# Nanobody substitutions against a TonB C-terminal domain-containing protein

The target is a TonB C-terminal domain-containing protein from Bacteroidota.

Target sequence: MNIKNFTKVFLIFSIMLVSFNSFSQKKQILTEEEQVQEEVGKEIETAFKSEAFLKKMSKKFPTIKGYVVTDISVVQNGKIATFFKVDSDIKDNDFFEFLSDYLLNYKFNFKLPKQQKYKIRQTIEI

Starting nanobody (VHH), numbered sequentially along the chain: DVQLVESGGGLVQPGGSLRLSCAASESTFMKSQMAWYRQGPGEQRELVAVITSDGITFYADSVKGRFTISRDNAKNMVYLLMSNLRPEDTAVYYCNRGAFGPWGQGTQVTVSS

In silico complex, binder last:
């Protein structure tokens, strides 16, 4: 086996190990800000496209459409500790109370290292 | 909507101190994050300090080490203790949850010699 083939096998094995850890019952600890930003974006997009979220929106806020730019703080236990509206074309205060409550009760499928916090800017389409 | 009323502003000299107060109209408001914002001349409302429902605090870099946010949930109050004040801290100060909803009148802080 030449050195190039050995390197390819090692890289494939490393990728598989990461995927295998994704099937663990334990939440992964994310150590890089860029990784955290990517995972936050994925989970929030999925949550806002969920049947449960869309049903609640159609019932409580049937005419609300637009964008929200928000700053959220993600803390060590995978929670959102703070929510701030940075910019939006939506003016409905009751919607923002709902959105804030929804996000502040959201729990990510990852954790951060001890004492680590990240401020993550997200744009959400409603 | 819940009402938030800011007070405690005034005129102080550089290096001085002030304590701002934010009164919430309902106790359920104290189950959420609370924050102080300020808006100086020229129209940039900016975040100053945050306290979460469980007491974790965050500060803008410009005020870190000089300002202290605190809350008294029994009294429905949020406070901002401002120390070592500088002319650039001159602004109208507001409390709010997440920079949404109606803004109150605020309280003017003026730092001038």
């Amino acid at each position: 086996m030449n050195i190039k083939n050995f390197t390819k096998v090692f890289l494939i094995f490393s990728i598989m190990l990461v995927s295998f850890n994704s099937f663990s019952q334990k939440k992964q600890i994310l150590t890089e800000e860029e990784q955290v930003q990517e995972e936050v974006g994925k989970e929030i997009e999925t949550a806002f496209k969920s049947e449960a979220f869309l049903k609640k929106m159609s019932k409580k806020f049937p005419t609300i459409k637009g964008y929200v730019v928000t700053d959220i703080s993600v803390v060590q236990n995978g929670k959102i500790a703070t929510f701030f509206k940075v910019d939006s074309d939506i003016k409905d205060n009751d919607f923002f109370e709902f959105l804030s409550d929804y996000l502040l009760n959201y729990k990510f499928n990852f954790k951060l290292p001890k004492q680590q916090k990240y401020k993550i800017r997200q744009t959400i389409e409603i | 909507d819940v009402q938030l009323v800011e007070s405690g502003g005034g005129l102080v000299q550089p290096g001085g101190s002030l304590r701002l107060s934010c009164a919430a109209s309902e106790s359920t408001f104290m189950k959420s994050q609370m924050a102080w914002y300020r808006q100086g001349p020229g129209e940039q409302r900016e975040l100053v300090a945050v306290i979460t429902s469980d007491g974790i605090t965050f500060y803008a870099d410009s005020v870190k080490g000089r300002f202290t946010i605190s809350r008294d949930n029994a009294k429905n109050m949020v406070y901002l203790l401002m120390s070592n004040l500088r002319p650039e801290d001159t602004a109208v100060y507001y409390c709010n949850r997440g920079a949404f909803g109606p803004w109150g009148q605020g309280t003017q802080v003026t730092v001038s010699s």

All structures and binding outcomes here are computed predictions, untested by experiment.

## Round 1: F58M+A99E

With F58M+A99E, predicted affinity falls sharply from the starting design. In CDR2, F58 lies against target S73, T82 and K117, while A99 in CDR3 only grazes target K85. The variant cannot be placed reliably on the target. Losing the flat aromatic ring may be responsible, but so may the added negative charge. The starting design remains the template.

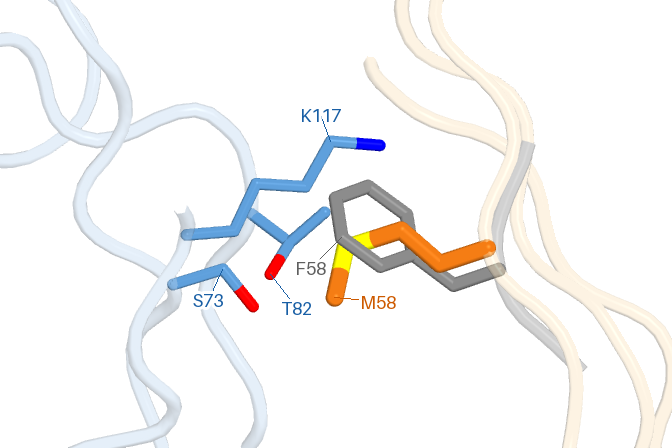
F58M, with the old side chain in gray, the new one in orange and target S73, T82 and K117 in blue. These views use one predicted model apiece and draw its polar contacts as dashes; the description keeps to bonds found in a majority of the models.

## Round 2: F58W+F100D

F58W+F100D is predicted to destabilize the complex severely and is dropped. F100 in CDR3 nestles among target F83, K85, F96, E97 and S100. Aspartate removes that ring and would put a negative charge near target E97, while tryptophan adds bulk in CDR2. Either could explain why no dependable binding mode emerges.

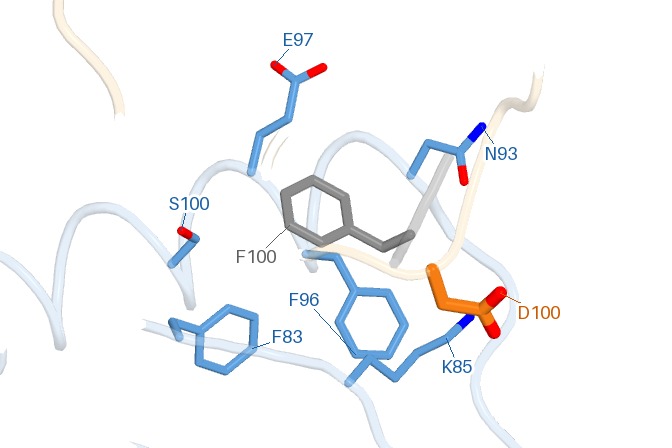
F100D laid onto the template's pose, with target F83, K85, F96, E97 and S100.

## Round 3: A99V+F100W

The modelled interface deteriorates badly with A99V+F100W, so the template stands. The variant's placement is uncertain. Tryptophan keeps binder position 100 aromatic but may be too large for the site by target F83 and F96, and the branched valine could also constrain the CDR3 backbone.

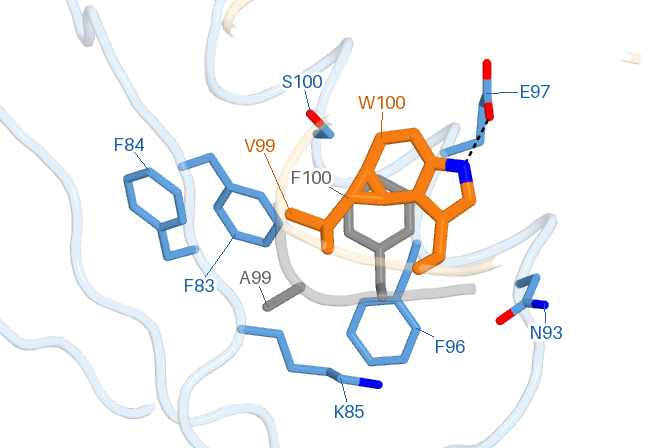
A99V+F100W, with target F83, F84, K85, F96 and E97.

## Round 4: R97Y+G98Y

The R97Y+G98Y variant is predicted to bind far more weakly and is set aside. In CDR3, R97 forms a salt bridge with target E97, which Y97 merely brushes. Y98 keeps the backbone hydrogen bond to target K85 and adds packing against target F83, S100 and L104. Elsewhere, binder Q33 gains contact with target F84, and binder F100 loses target S100. The new packing apparently cannot make up for these losses.

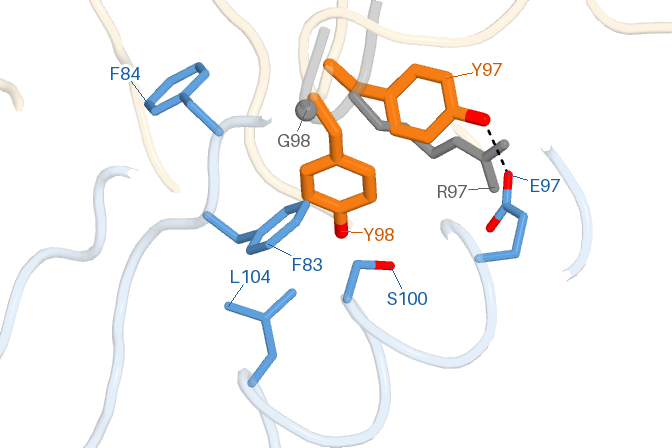
R97Y+G98Y, with target F83, F84, E97, S100 and L104.

## Round 5: G101Y+P102F

G101Y+P102F is predicted to be highly damaging and is not kept. At the end of CDR3, the G101 backbone hydrogen-bonds to target N93, which P102 touches lightly. The variant has no trustworthy docked structure. Glycine and proline have distinctive backbone preferences, so two aromatic replacements may reshape the loop.

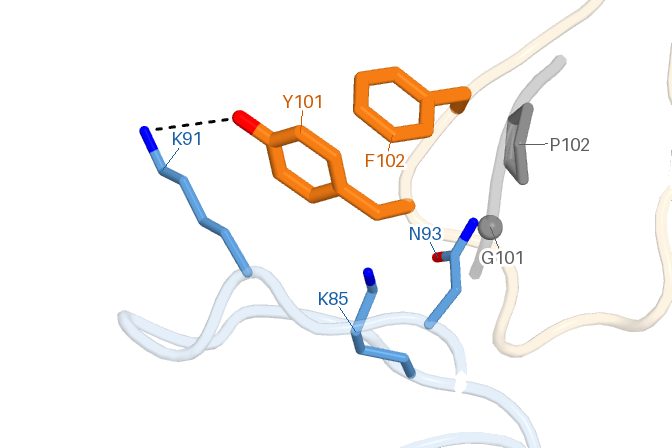
G101Y+P102F, with target K85, K91 and N93.

## Round 6: S32R+I56L

Predicted affinity rises with S32R+I56L, and both substitutions enter the template. S32 in CDR1 has no lasting target contact, whereas the longer, positively charged R32 forms a salt bridge with target D101. In CDR2, L56 gives up a faint contact with target K117. The new charge pair is the likelier source of the gain, though neither substitution is tested alone.

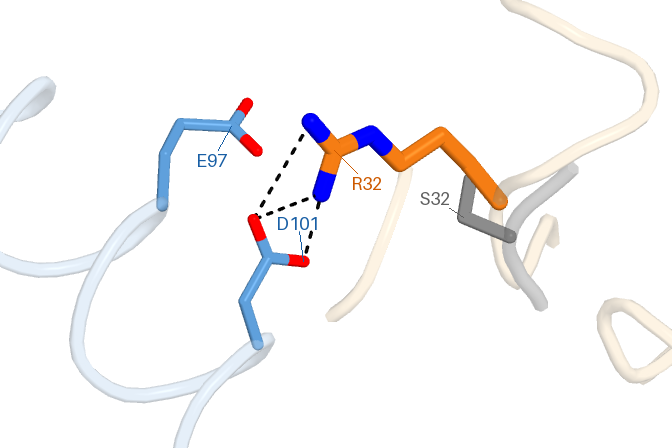
S32R, with target E97 and D101.

## Round 7: F100S+G101Q

F100S+G101Q makes predicted affinity fall steeply from the new template and is discarded. No reliable pose is found. Serine is too small and polar to replace the F100 ring against target F83 and F96, and glutamine may disturb the backbone bond from G101 to target N93.

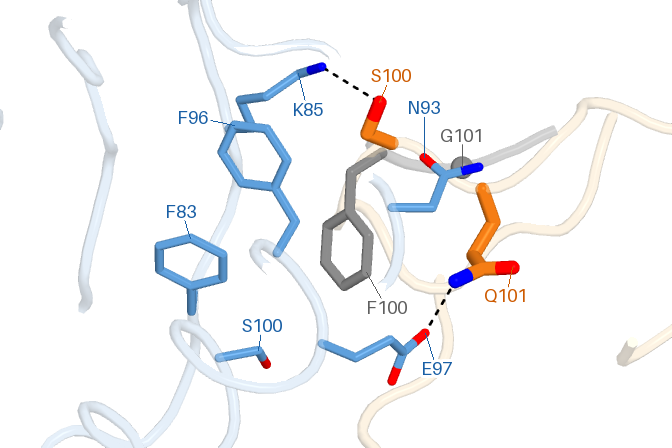
F100S+G101Q, with target F83, K85, N93, F96, E97 and S100.

## Round 8: R32Y+Q33N

With R32Y+Q33N, the modelled interface deteriorates greatly, leaving the template unchanged. In CDR1, R32 pairs with target D101, while Q33 rests on target T82 and hydrogen-bonds to the backbone of target F83. The variant docks differently, with Y32 against target L104 and N33 bonded to the backbone of target A81. Removing the charge and shortening the amide side chain may release the contacts that orient CDR1.

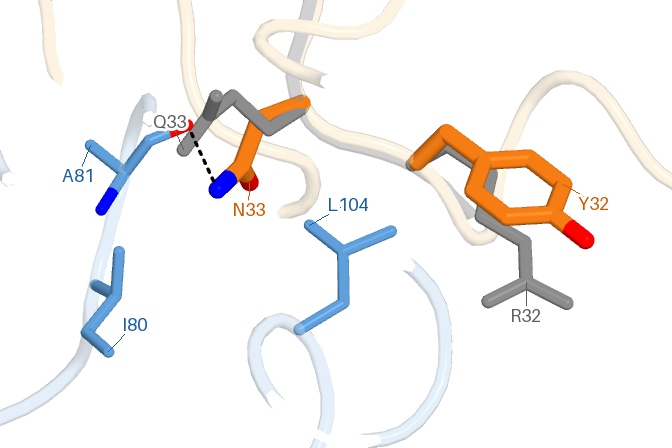
R32Y+Q33N, with the template laid onto the new pose beside target I80, A81 and L104.

## Round 9: F58I+P102I

Much weaker binding is predicted for F58I+P102I, and neither substitution is retained. Template F58 covers target A81, T82 and K117, but the variant settles into no clear pose. Isoleucine is hydrophobic yet lacks a flat face, and replacing P102 may also loosen CDR3.

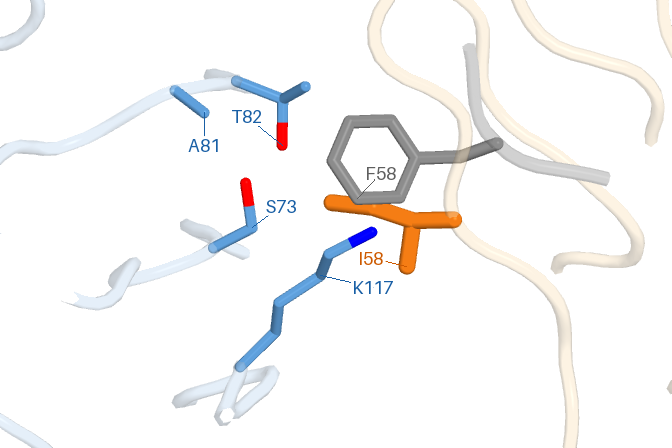
F58I, with target S73, A81, T82 and K117.

## Round 10: V50N+T52I

V50N+T52I is predicted to destabilize the complex strongly and is rejected. In CDR2, V50 sits against target F84; N50 instead meets target T82 and hydrogen-bonds to the backbone of target A81. I52 trades marginal contacts with target A81 and T82 for packing against target L104. The result suggests that nonpolar cover for target F84 is worth more than these additions.

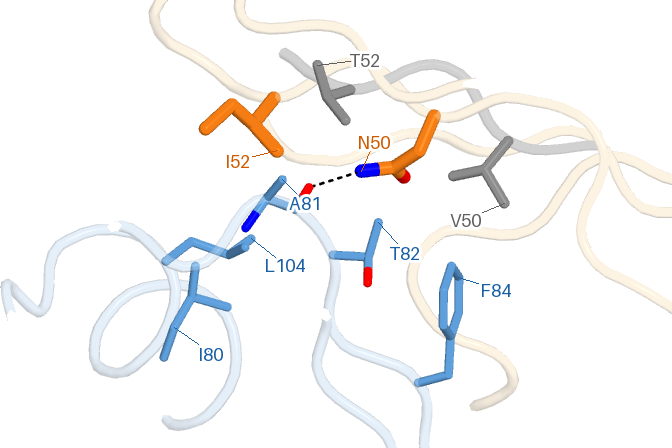
V50N+T52I, with target A81, T82, F84 and L104.

## Round 11: Q33D+G98A

Predicted affinity falls a long way with Q33D+G98A, so the template holds. Both positions normally hydrogen-bond to the target backbone, Q33 at target F83 and G98 at target K85. The variant's contacts cannot be assigned with confidence. Aspartate is shorter than glutamine and lacks its hydrogen-bond donor, which could break the first link; alanine's effect cannot be separated here.

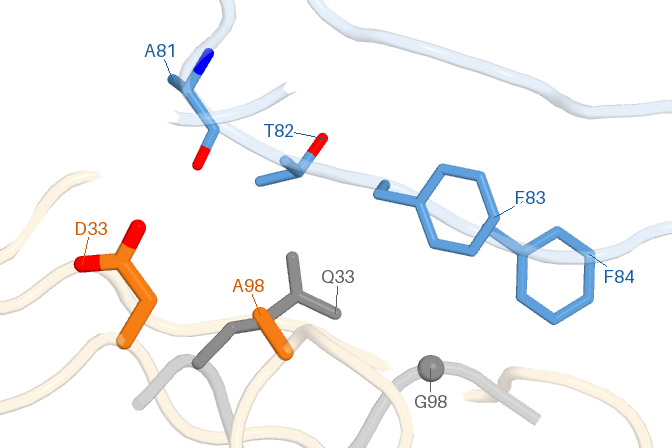
Q33D+G98A, with target A81, T82, F83 and F84.

## Round 12: F58P+R97Y

F58P+R97Y is predicted to be very damaging and goes no further. P58 loses the ring's contacts with target A81, T82 and K117. Y97 lies against target E97 and S100 but cannot form a salt bridge, and binder D1 comes near the like-charged target D94. As in round 4, tyrosine seems a poor substitute for the charge of R97.

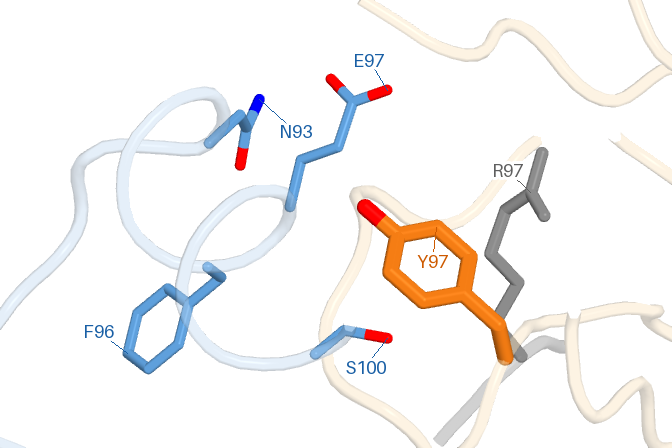
R97Y, with target N93, F96, E97 and S100.

## Round 13: A35W+G98W

The A35W+G98W variant is predicted to bind much more weakly and is dropped. A35 in CDR1 contacts target F84, and G98 pairs backbone to backbone with target K85. No convincing complex is modelled, plausibly because two tryptophans crowd a place where the chains approach closely.

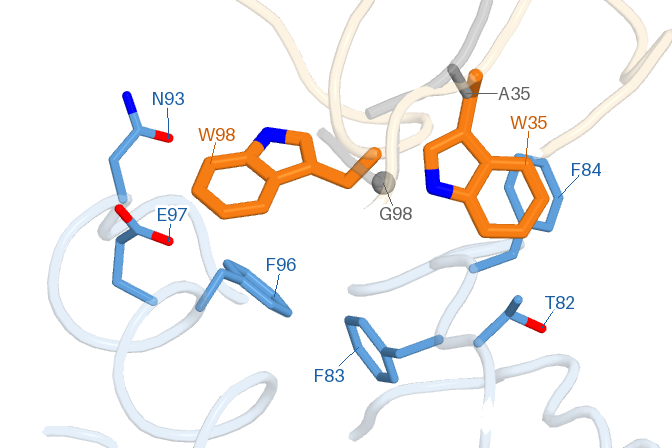
A35W+G98W, with target T82, F83, F84, N93, F96 and E97.

## Round 14: G98A+A99Y

The modelled interface improves with G98A+A99Y, and this variant becomes the template. A98 keeps the backbone bond to target K85, and its methyl group adds packing against target F83 and F84. Y99, like the alanine before it, only skims target K85. The contacts point to A98, although Y99 may contribute. Since alanine fits here, Q33D looks the likelier cause of the loss in round 11.

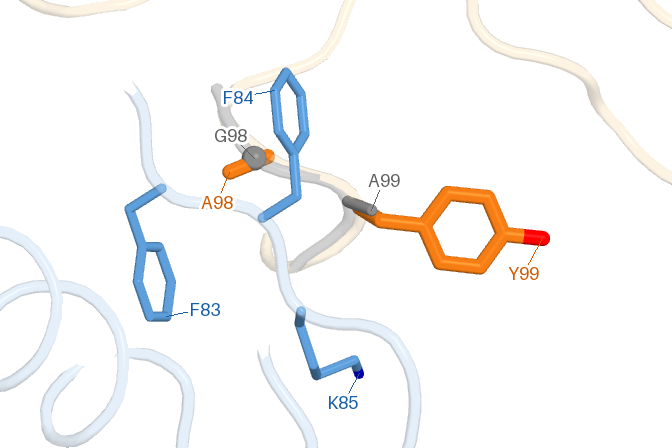
G98A+A99Y, with target F83, F84 and K85.

## Round 15: F29K+G101N

F29K+G101N is predicted to destabilize the complex greatly and is not carried forward. In CDR1, K29 loses a slight contact with target E97. N101 preserves the backbone bond to target N93, but binder F100 slips away from target S100. These modest changes do not readily explain so large a loss.

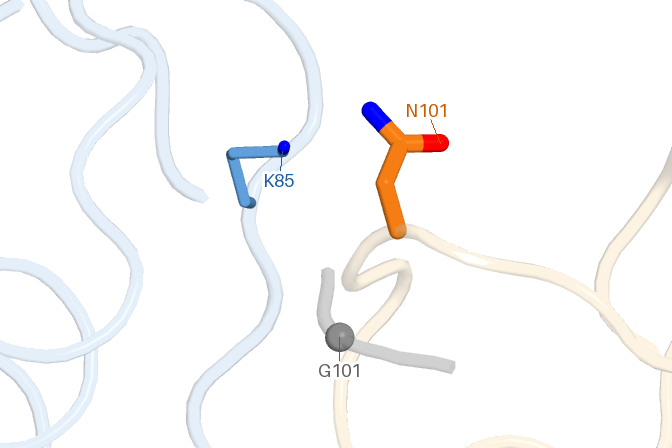
G101N, with the template laid onto the new pose beside target K85.

## Round 16: R32Y+Q33N

When R32Y+Q33N is applied to the current template, predicted affinity falls sharply and the pair is discarded. Template R32 now forms salt bridges with both target E97 and D101, which tyrosine cannot do, and N33 may be too short to reach the backbone of target F83. Unlike in round 8, no credible alternative pose appears.

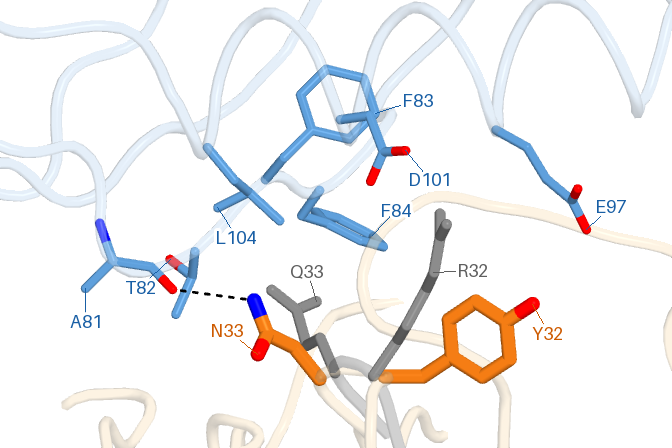
R32Y+Q33N, with target T82, F83, E97, D101 and L104.

## Round 17: Q33V+G101N

Q33V+G101N is predicted to be severely damaging, and the template is retained. The variant's position on the target is unresolved. Valine cannot supply the side-chain hydrogen bond from Q33 to target F83, but G101N also features in the loss in round 15, so either may be responsible.

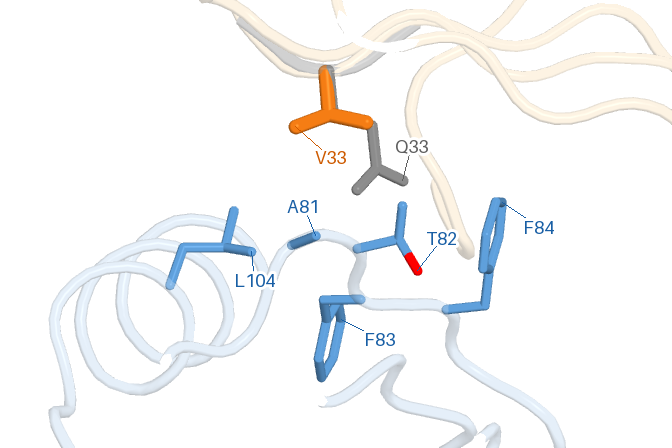
Q33V laid onto the template's pose, with target A81, T82, F83, F84 and L104.

## Final design and what the target favors

The best design carries S32R+I56L+G98A+A99Y and is predicted to bind far more tightly than the start, with a confidently modelled interface.

Final sequence: DVQLVESGGGLVQPGGSLRLSCAASESTFMKRQMAWYRQGPGEQRELVAVITSDGLTFYADSVKGRFTISRDNAKNMVYLLMSNLRPEDTAVYYCNRAYFGPWGQGTQVTVSS

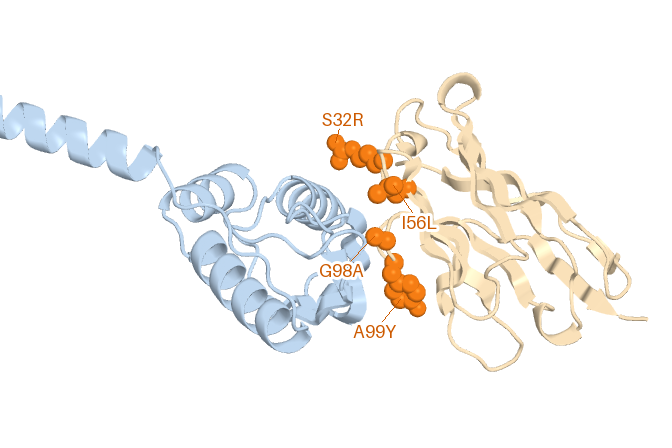
The final complex, with the target in pale blue, the binder in pale orange and the side chains that differ from the start as orange spheres.

The predictions favor a close, mostly nonpolar fit along the target strand from A81 to K85. Binder A35, V50, A98 and the framework residues Y37 and L47 surround target F84. Phenylalanine is preferred at binder position 58, against target T82 and K117, and at position 100, between the strand and the helix bearing target F96.

Polar contacts appear to hold this fit in register. The Q33 side chain and A98 backbone bond to the target strand, and the G101 backbone bonds to target N93. Arginines at binder positions 32 and 97 complement the target's acidic helix, with both reaching E97 and R32 also reaching D101.

The predictions disfavor variants that remove these arginines, shorten Q33, make V50 polar, put large aromatics at positions 35 or 98, or replace F58, F100 or G101. All substitutions come in pairs, so each single-position preference is an inference. Overall, the models favor adding a complementary charge or a little packing while the existing anchors stay in place.